The surface this antibody Fv covers is a patch of loops, strands and helices that mixes charged side chains with aromatic and aliphatic ones. It belongs to a DUF4258 domain-containing protein from Gimesia, of which the sequence here may be a single domain.

Target: MPTTHTAEKRVRRAEEYRTRFQTKRDPEALNWILKNRLHSGMSRNSVEKEIGEEGEFQEASKWLKATGGTFRTSDDAYRWGPDESGRSVYLIFRDDVLVNFDPKDFDLD

Starting binder: VH: EVQLVESGGGLVKPGGSLKLSCAASGFTFDDQIISWVRQSPEKRLEWVAEVNLGKGSTYYPDTLTGRFTISRDNAKNTLYLEMTSLRSEDTAMYYCASDYEDKDYWGQGTLVTVSA VL: DIVMTQSPSSLAVSVGEKVTMSCRSSQSIPVFVGGKYLLAWFQQKPGQSPKMLIYWASTRYSGVPDRFTGSGSGTDFTLTISSVQAEDLAVYYCKQLGPPQTFGGGTKLEIK

The two are predicted to dock like this:
Amino acid sequence: MPTTHTAEKRVRRAEEYRTRFQTKRDPEALNWILKNRLHSGMSRNSVEKEIGEEGEFQEASKWLKATGGTFRTSDDAYRWGPDESGRSVYLIFRDDVLVNFDPKDFDLD
Amino acid sequence: EVQLVESGGGLVKPGGSLKLSCAASGFTFDDQIISWVRQSPEKRLEWVAEVNLGKGSTYYPDTLTGRFTISRDNAKNTLYLEMTSLRSEDTAMYYCASDYEDKDYWGQGTLVTVSA
Amino acid sequence: DIVMTQSPSSLAVSVGEKVTMSCRSSQSIPVFVGGKYLLAWFQQKPGQSPKMLIYWASTRYSGVPDRFTGSGSGTDFTLTISSVQAEDLAVYYCKQLGPPQTFGGGTKLEIK
Repeated sequence: MPTTHTAEKRVRRAEEYRTRFQTKRDPEALNWILKNRLHSGMSRNSVEKEIGEEGEFQEASKWLKATGGTFRTSDDAYRWGPDESGRSVYLIFRDDVLVNFDPKDFDLD
Repeated sequence: EVQLVESGGGLVKPGGSLKLSCAASGFTFDDQIISWVRQSPEKRLEWVAEVNLGKGSTYYPDTLTGRFTISRDNAKNTLYLEMTSLRSEDTAMYYCASDYEDKDYWGQGTLVTVSA
Repeated sequence: DIVMTQSPSSLAVSVGEKVTMSCRSSQSIPVFVGGKYLLAWFQQKPGQSPKMLIYWASTRYSGVPDRFTGSGSGTDFTLTISSVQAEDLAVYYCKQLGPPQTFGGGTKLEIK
């Protein structure tokens, strides 16, 4: 079935990118996952499964405010990286749910 | 109007202890992240402690862990930095700083001098 | 630890001149949502505490004149003052928020 075949291809691609990030710290792989597999409202556990590894907890500094001032002192930051280029990415969670997230923000261009 | 006022600085001998205060006014104290930053006589700035007053969690650089401790008195809207086993390299102006309503606030600083 | 290296250590310019100062990190500066670098610039005038000028590498803090511009990415960041005023006499620091948070050594701007 075309729909089943397409879904299987997407699963294989996601698995390929997770492996590339895990084994080569590939910046394009991580960025693809952030852009294509994540959305606001996901649990932290679901985010970690999509990226393929746990994030490292980081106390959010006052600089980790979302545009428009939506950061709360109850928010947590988790870091993934560094990637092969040395870049690390922070994602913000409120009550263990991904917030302040827009996949368009991870267009490298 | 938001104000942060440090106090408790002074002269102390190596190995000694000192407790600094950061008195806050003009914002909701228990819903803030407040940092301690020090400036050496050579004008080098260094982050030395941070507290999330909402969660109660505290953070320190590895080099200062175990020597510096943050505590607080919510009734007085006051944050404390307890410093122990002081060394000459701890000589600095100590500031507390907070970001409230997207504005950056710093106190005037309190001077700590560690000298025999 | 991420080491932040600022250059030059000092410079002197006349009012109206353009000033550019550099901040370079030993590792790529961490990013926040939207690819924003966790890098800030501070100004410390004589006898005063530091004040934030720029955050997220290029966003001016509230009330900061538009002659101050932050730019850069990765490991190389720049603060530019397009037309220096007498009141800009200060030491300028960059800061990153990776663990542990670290400041650059500062650039002293003097007005000649």

All structures and binding changes here come from computation, and none is measured in the lab. Binder residues carry H: for the heavy chain or L: for the light chain, numbered sequentially along each, while target residues have no prefix. Each candidate is compared with the parent sequence, the best design up to that point.

What happens when H:S57Y, L:V31L, L:K36L and L:L97A are made together? H:S57 grazes E59, and L:K36 grazes T67. L:V31 lies against R87 and pairs its backbone with S88, while L:L97 rests on W63. The candidate scores far below the parent sequence and is dropped. It has no reliable predicted placement on the target, so its contacts cannot be read and no single mutation can be blamed.

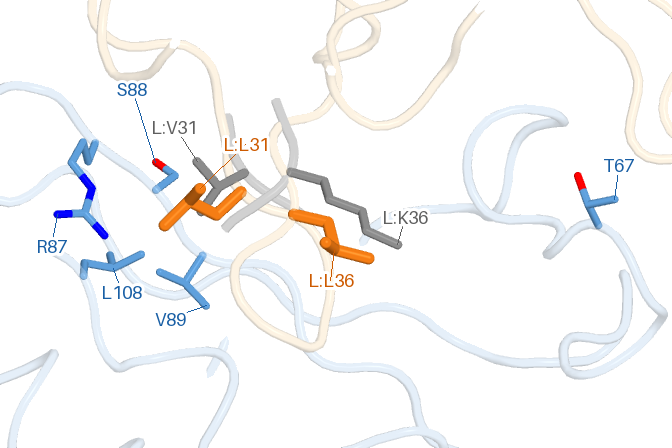
L:V31L and L:K36L near T67, R87 and S88, with old side chains gray, new ones orange and target residues blue. Each close-up shows one of several predicted models, with close polar atoms joined by dashes; the text counts only contacts that most of the models share.

How do L:P30G and L:G98L fare? L:P30 in CDR-L1 packs against Y90, which L:G98 in CDR-L3 hardly reaches. The pair is computed to be favorable and is carried forward. The new leucine packs on Y90, while the new glycine only brushes S88 and Y90. Leucine plausibly offers the ring a better nonpolar partner, and glycine may let CDR-L1 relax, though their effects are not separated here.

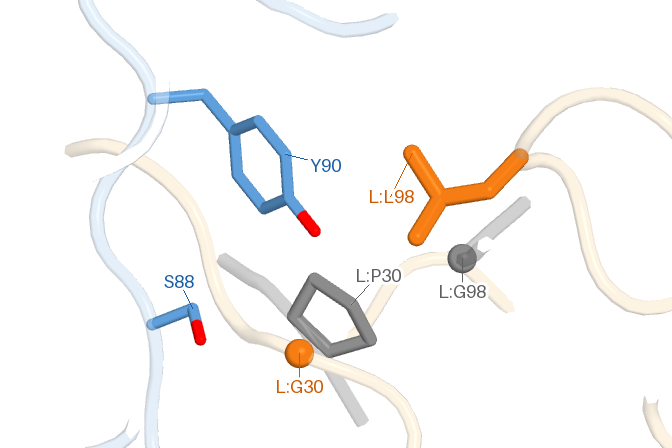
L:P30G and L:G98L beside S88 and Y90.

What about L:S28H with L:F32Y? In CDR-L1, L:S28 just reaches G86, and L:F32 lies on L64 and K65. This candidate is predicted to bind better and becomes the parent sequence. The histidine hydrogen-bonds to the backbone of S85 and G86 and packs on G86 and R87.

The tyrosine occupies a different site, a pocket lined by L30, N31, L34, D83, R87, S88, V89 and F106. It hydrogen-bonds to D83 and the P27 backbone, and its own backbone pairs with S88. A ring with a polar tip seems well suited to a greasy pocket that also holds an aspartate.

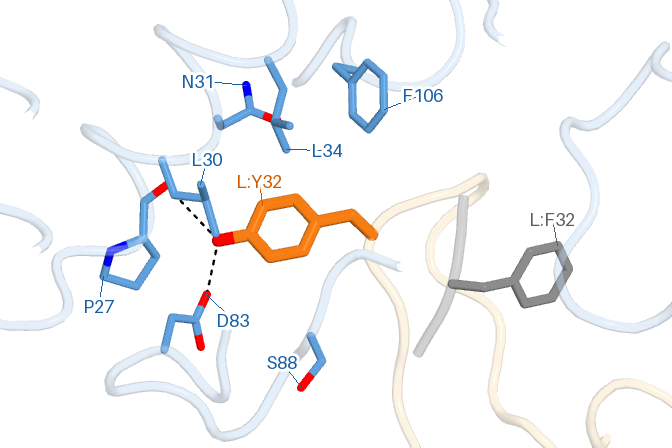
L:F32Y among P27, L30, N31, L34, D83, S88 and F106, with the old binder laid onto the new pose.

Where do H:N52Y and L:L97Y lead? H:N52 in CDR-H2 packs on T73 and hydrogen-bonds to its backbone, and L:L97 sits against W63. The change is computed to be strongly unfavorable and is discarded. H:Y52 packs on E59 and T73 and bonds to the A60 backbone instead, while L:Y97 still meets W63. L:L38 loses L64, and L:P99 loses its backbone bond to Q58, suggesting that the added bulk shifts neighboring contacts.

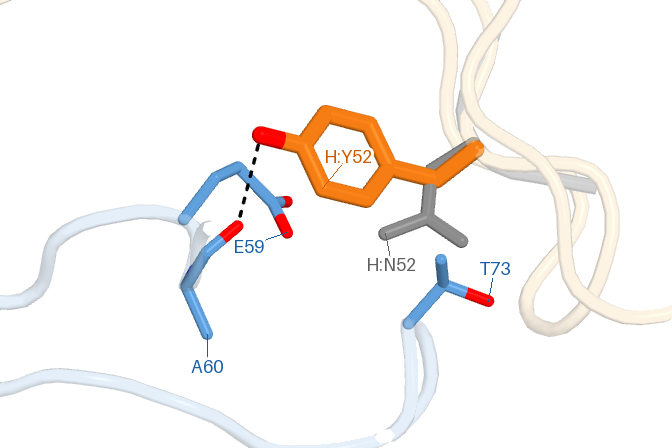
H:N52Y with E59, A60 and T73.

What do L:H28S and L:Y32I do? The histidine holds the backbone of S85 and G86, and the tyrosine fills the pocket by D83. These mutations are expected to reduce affinity, so the parent sequence stays. Serine keeps only packing on G86. Isoleucine retains much of the nonpolar contact and the S88 pairing but cannot bond to D83 or P27. Lost hydrogen bonds at either position could account for the drop.

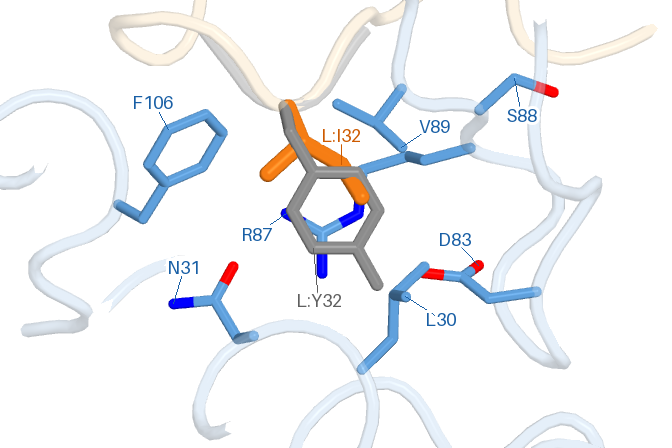
L:Y32I with L30, N31, D83, R87, S88, V89 and F106.

How does the binder respond to H:D31S and L:P99S? H:D31 in CDR-H1 hydrogen-bonds to T73. L:P99 in CDR-L3 makes a backbone bond to Q58 and packs on E59 and S61. The candidate scores about level with the parent sequence and is not adopted. H:S31 reaches T73 through a backbone bond, and L:S99 keeps Q58 and E59, so the serines appear to be adequate stand-ins.

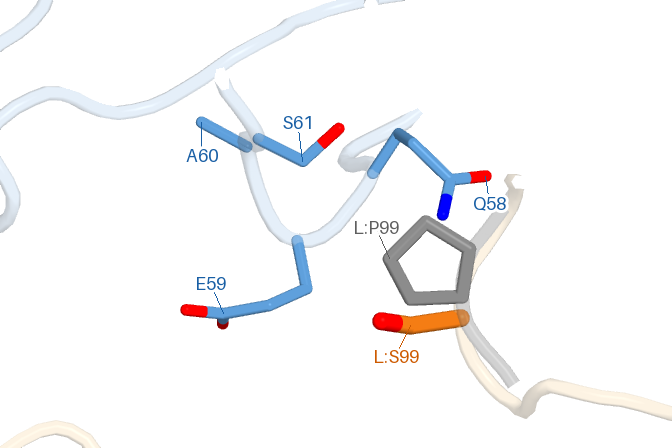
L:P99S alongside Q58, E59, A60 and S61.

What comes of H:D31H with L:Y32F? The aspartate bonds to T73, and the tyrosine reaches through its pocket to D83 and P27. The candidate is predicted to bind worse and is set aside. Histidine only skims T73. Phenylalanine keeps the S88 pairing but packs on just R87 and F106. This suggests that the hydroxyl helps seat the ring, although the weakened T73 contact may also contribute.

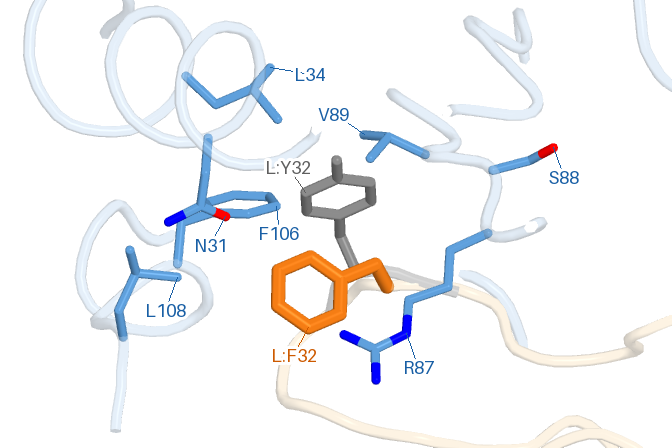
L:Y32F with N31, L34, R87, S88, V89 and F106.

And H:D99Y with H:E101G, both in CDR-H3? Each original residue makes a backbone hydrogen bond with K62, and H:D99 also packs against it. The mutations are computed to be roughly neutral, and the parent sequence stands. The tyrosine keeps the K62 contacts and adds packing on W63, while the glycine nearly lets go of K62. The gain and loss may cancel, or neither may matter much.

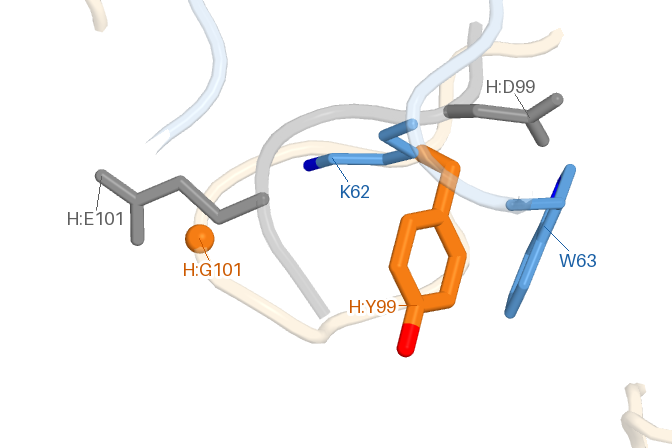
H:D99Y and H:E101G next to K62 and W63.

What is the effect of L:Y32I with L:Y37L? L:Y32 occupies the pocket, and L:Y37 packs on R87 and hydrogen-bonds to it. This pair scores below the parent sequence and is not kept. Neither replacement holds a stable target contact, and nearby bonds to G86, R87 and S88 disappear. Without both tyrosines, CDR-L1 seems to lose its hold on this stretch.

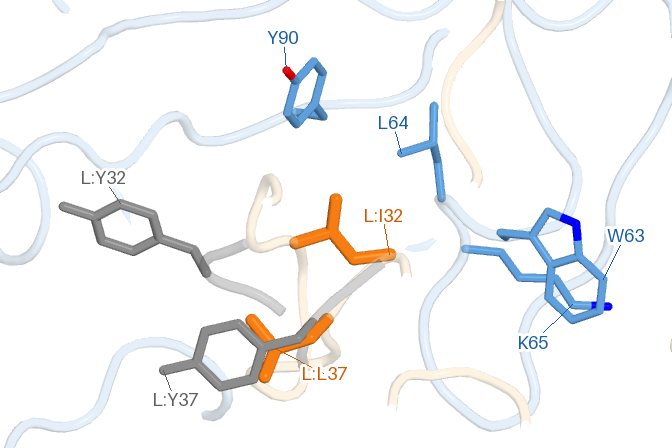
L:Y32I and L:Y37L with W63, L64, K65 and Y90, the old binder laid onto the new pose.

How do L:Y32Q and L:L98G compare? The tyrosine sits among L30, L34 and F106, bonded to D83, and the leucine covers Y90. The change is computed to be unfavorable and is left behind. Glutamine lies outside the pocket, on L64, and glycine makes no lasting contact. Polarity without a ring may be too little for the pocket, but the lost leucine packing is an equally possible cause.

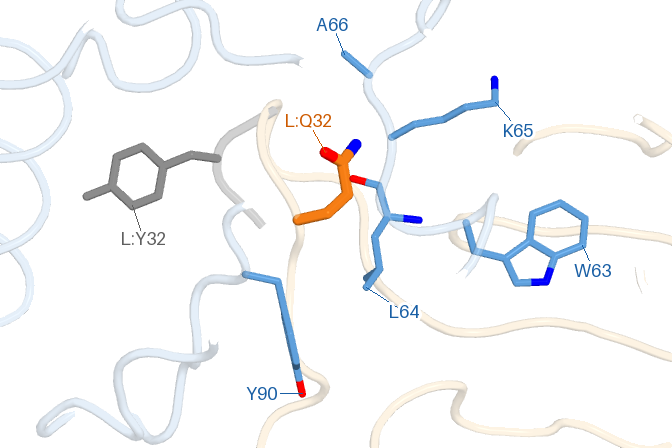
L:Y32Q with W63, L64, K65, A66 and Y90, the old binder laid onto the new pose.

Do L:G35Q and L:Y55F make a difference? L:G35 in CDR-L1 is in faint contact with R87, and the framework residue L:Y55 packs on W63. Affinity is expected to stay about the same, so the parent sequence is retained. Glutamine finds L108, L:Y37 loses packing on R87, and phenylalanine still rests on W63. This tyrosine's hydroxyl appears to add little.

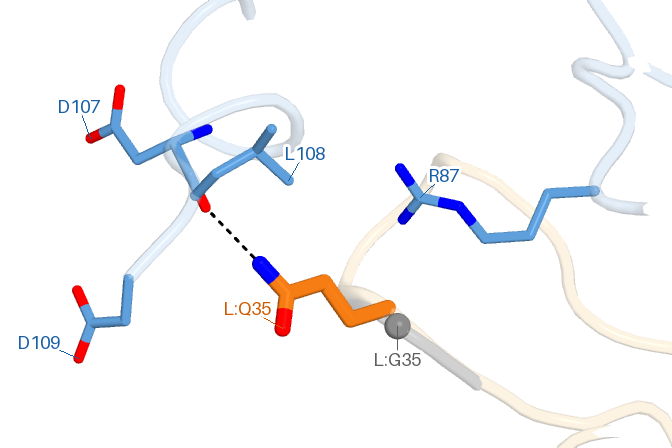
L:G35Q near R87, D107, L108 and D109.

What follows from pairing L:H28S with L:L98G? The histidine bonds to the S85 and G86 backbone, and the leucine lies against Y90. The candidate is predicted to bind much worse and is rejected. Serine merely packs on G86, glycine scarcely reaches Y90, and L:V31 and L:V33 lose their contacts with R87 and F106, respectively. Since L:Y32 is still present, the pocket tyrosine apparently needs support from one or both of these positions.

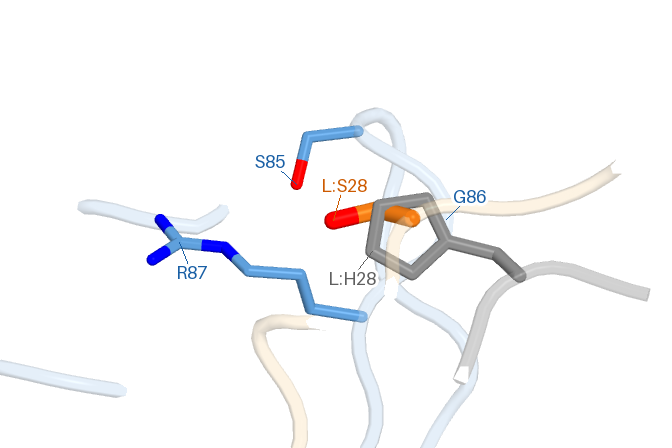
L:H28S beside S85, G86 and R87.

What about combining H:K55L, H:D102Y, L:W56L and L:P99Q? H:K55 forms a salt bridge with D76, bonds to the D75 backbone and packs on S74, while H:D102 brushes K62. L:W56 packs on W63 and bonds to its backbone, and L:P99 contacts Q58, E59 and S61. The set is expected to reduce affinity sharply and goes no further.

H:L55 keeps only the S74 packing. H:Y102 and L:L56 pack on W63 without hydrogen bonds, and L:Q99 barely meets Q58 and E59. Giving up polar contacts, including a lysine matched to an acidic loop, is a likely cost, though the four effects cannot be separated.

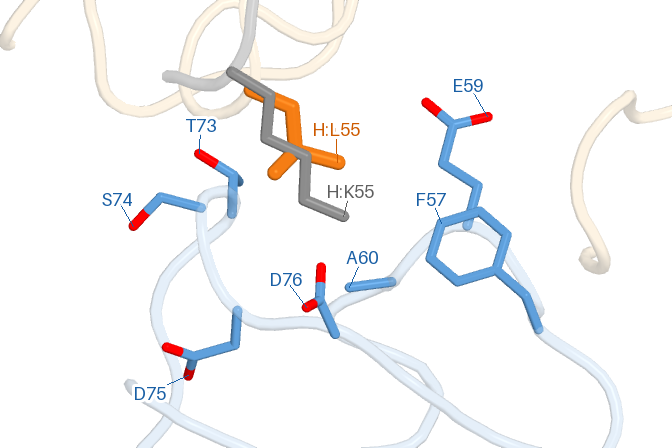
H:K55L with E59, T73, S74, D75 and D76.

How do H:Q32A, H:G54S, L:V31I and L:Y55E turn out? H:Q32 and H:G54 both graze T73. L:V31 makes a backbone bond to R87 and packs on Y90, and L:Y55 lies on W63. The candidate scores above the parent sequence and replaces it.

The alanine and isoleucine make much the same contacts as before. H:S54 packs on T73 and S74, hydrogen-bonding to T73 and to the backbone of both. L:E55 forms a salt bridge with K62 and a hydrogen bond to W63. These new polar links are the likeliest explanation, although no mutation is tested alone.

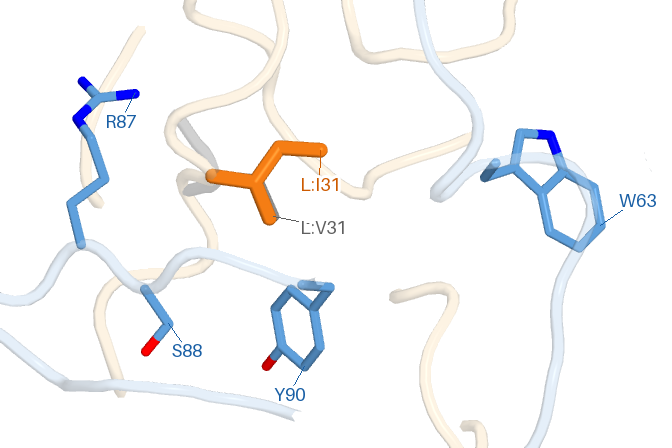
L:V31I with W63, R87, S88 and Y90.

What results from H:Y59H and L:G35I? H:Y59 in CDR-H2 packs on E59 and hydrogen-bonds to it, while L:G35 lightly touches R87, D105 and L108. The pair is computed to be very unfavorable and is not taken up. Histidine preserves the E59 contacts and isoleucine still grazes R87, which does little to explain the drop. Neighbors in CDR-L1 lose contacts with R87, F106 and T67, so the branched isoleucine may distort a loop that earlier tolerated glutamine.

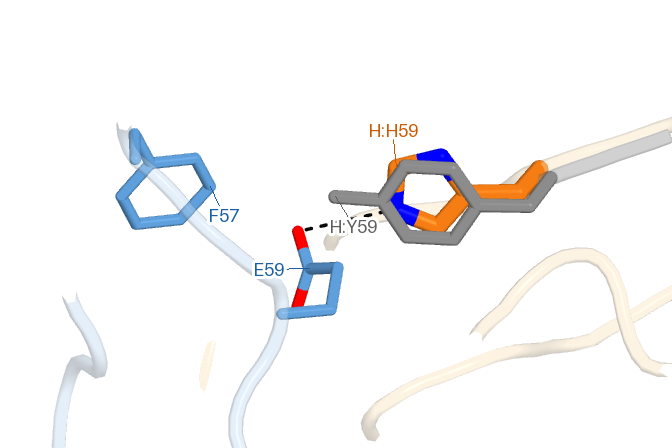
H:Y59H next to F57 and E59.

The best design overall carries H:Q32A, H:G54S, L:S28H, L:P30G, L:V31I, L:F32Y, L:Y55E and L:G98L. It is predicted to bind far better than the starting binder, with a confidently modelled interface.

Its sequence: VH: EVQLVESGGGLVKPGGSLKLSCAASGFTFDDAIISWVRQSPEKRLEWVAEVNLSKGSTYYPDTLTGRFTISRDNAKNTLYLEMTSLRSEDTAMYYCASDYEDKDYWGQGTLVTVSA VL: DIVMTQSPSSLAVSVGEKVTMSCRSSQHIGIYVGGKYLLAWFQQKPGQSPKMLIEWASTRYSGVPDRFTGSGSGTDFTLTISSVQAEDLAVYYCKQLLPPQTFGGGTKLEIK

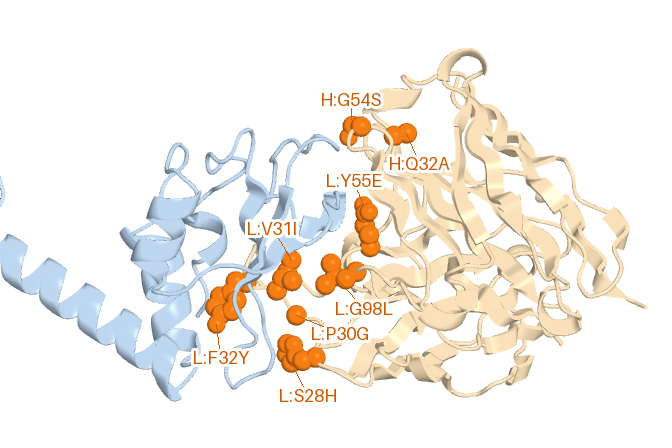
The whole final complex, with the target pale blue, the binder pale orange and side chains that differ from the start as orange spheres.

So what does this target want from a binder? The predictions favor a CDR-L1 that runs along G86 to S88 and places L:Y32 in the pocket, its ring among L30, L34, V89 and F106 and its hydroxyl at D83. They also favor L:H28 on the G86 backbone, L:Y37 on R87 and a nonpolar side chain, L:L98, over Y90. Around W63, the favored design uses L:L38, L:W56 and L:L97 for packing, with acidic L:E55 facing K62. On the heavy chain, it uses small polar H:N52 and H:S54 at T73 and S74, basic H:K55 at D76, and H:Y59 at E59.

The predictions argue against phenylalanine, isoleucine or glutamine in place of L:Y32, and against shrinking L:H28 and L:L98 together. More tentatively, since every mutation comes with others, they discourage tyrosines at H:52 and L:97, isoleucine at L:35, and replacing the polar contacts of H:K55 and L:W56 with leucine packing.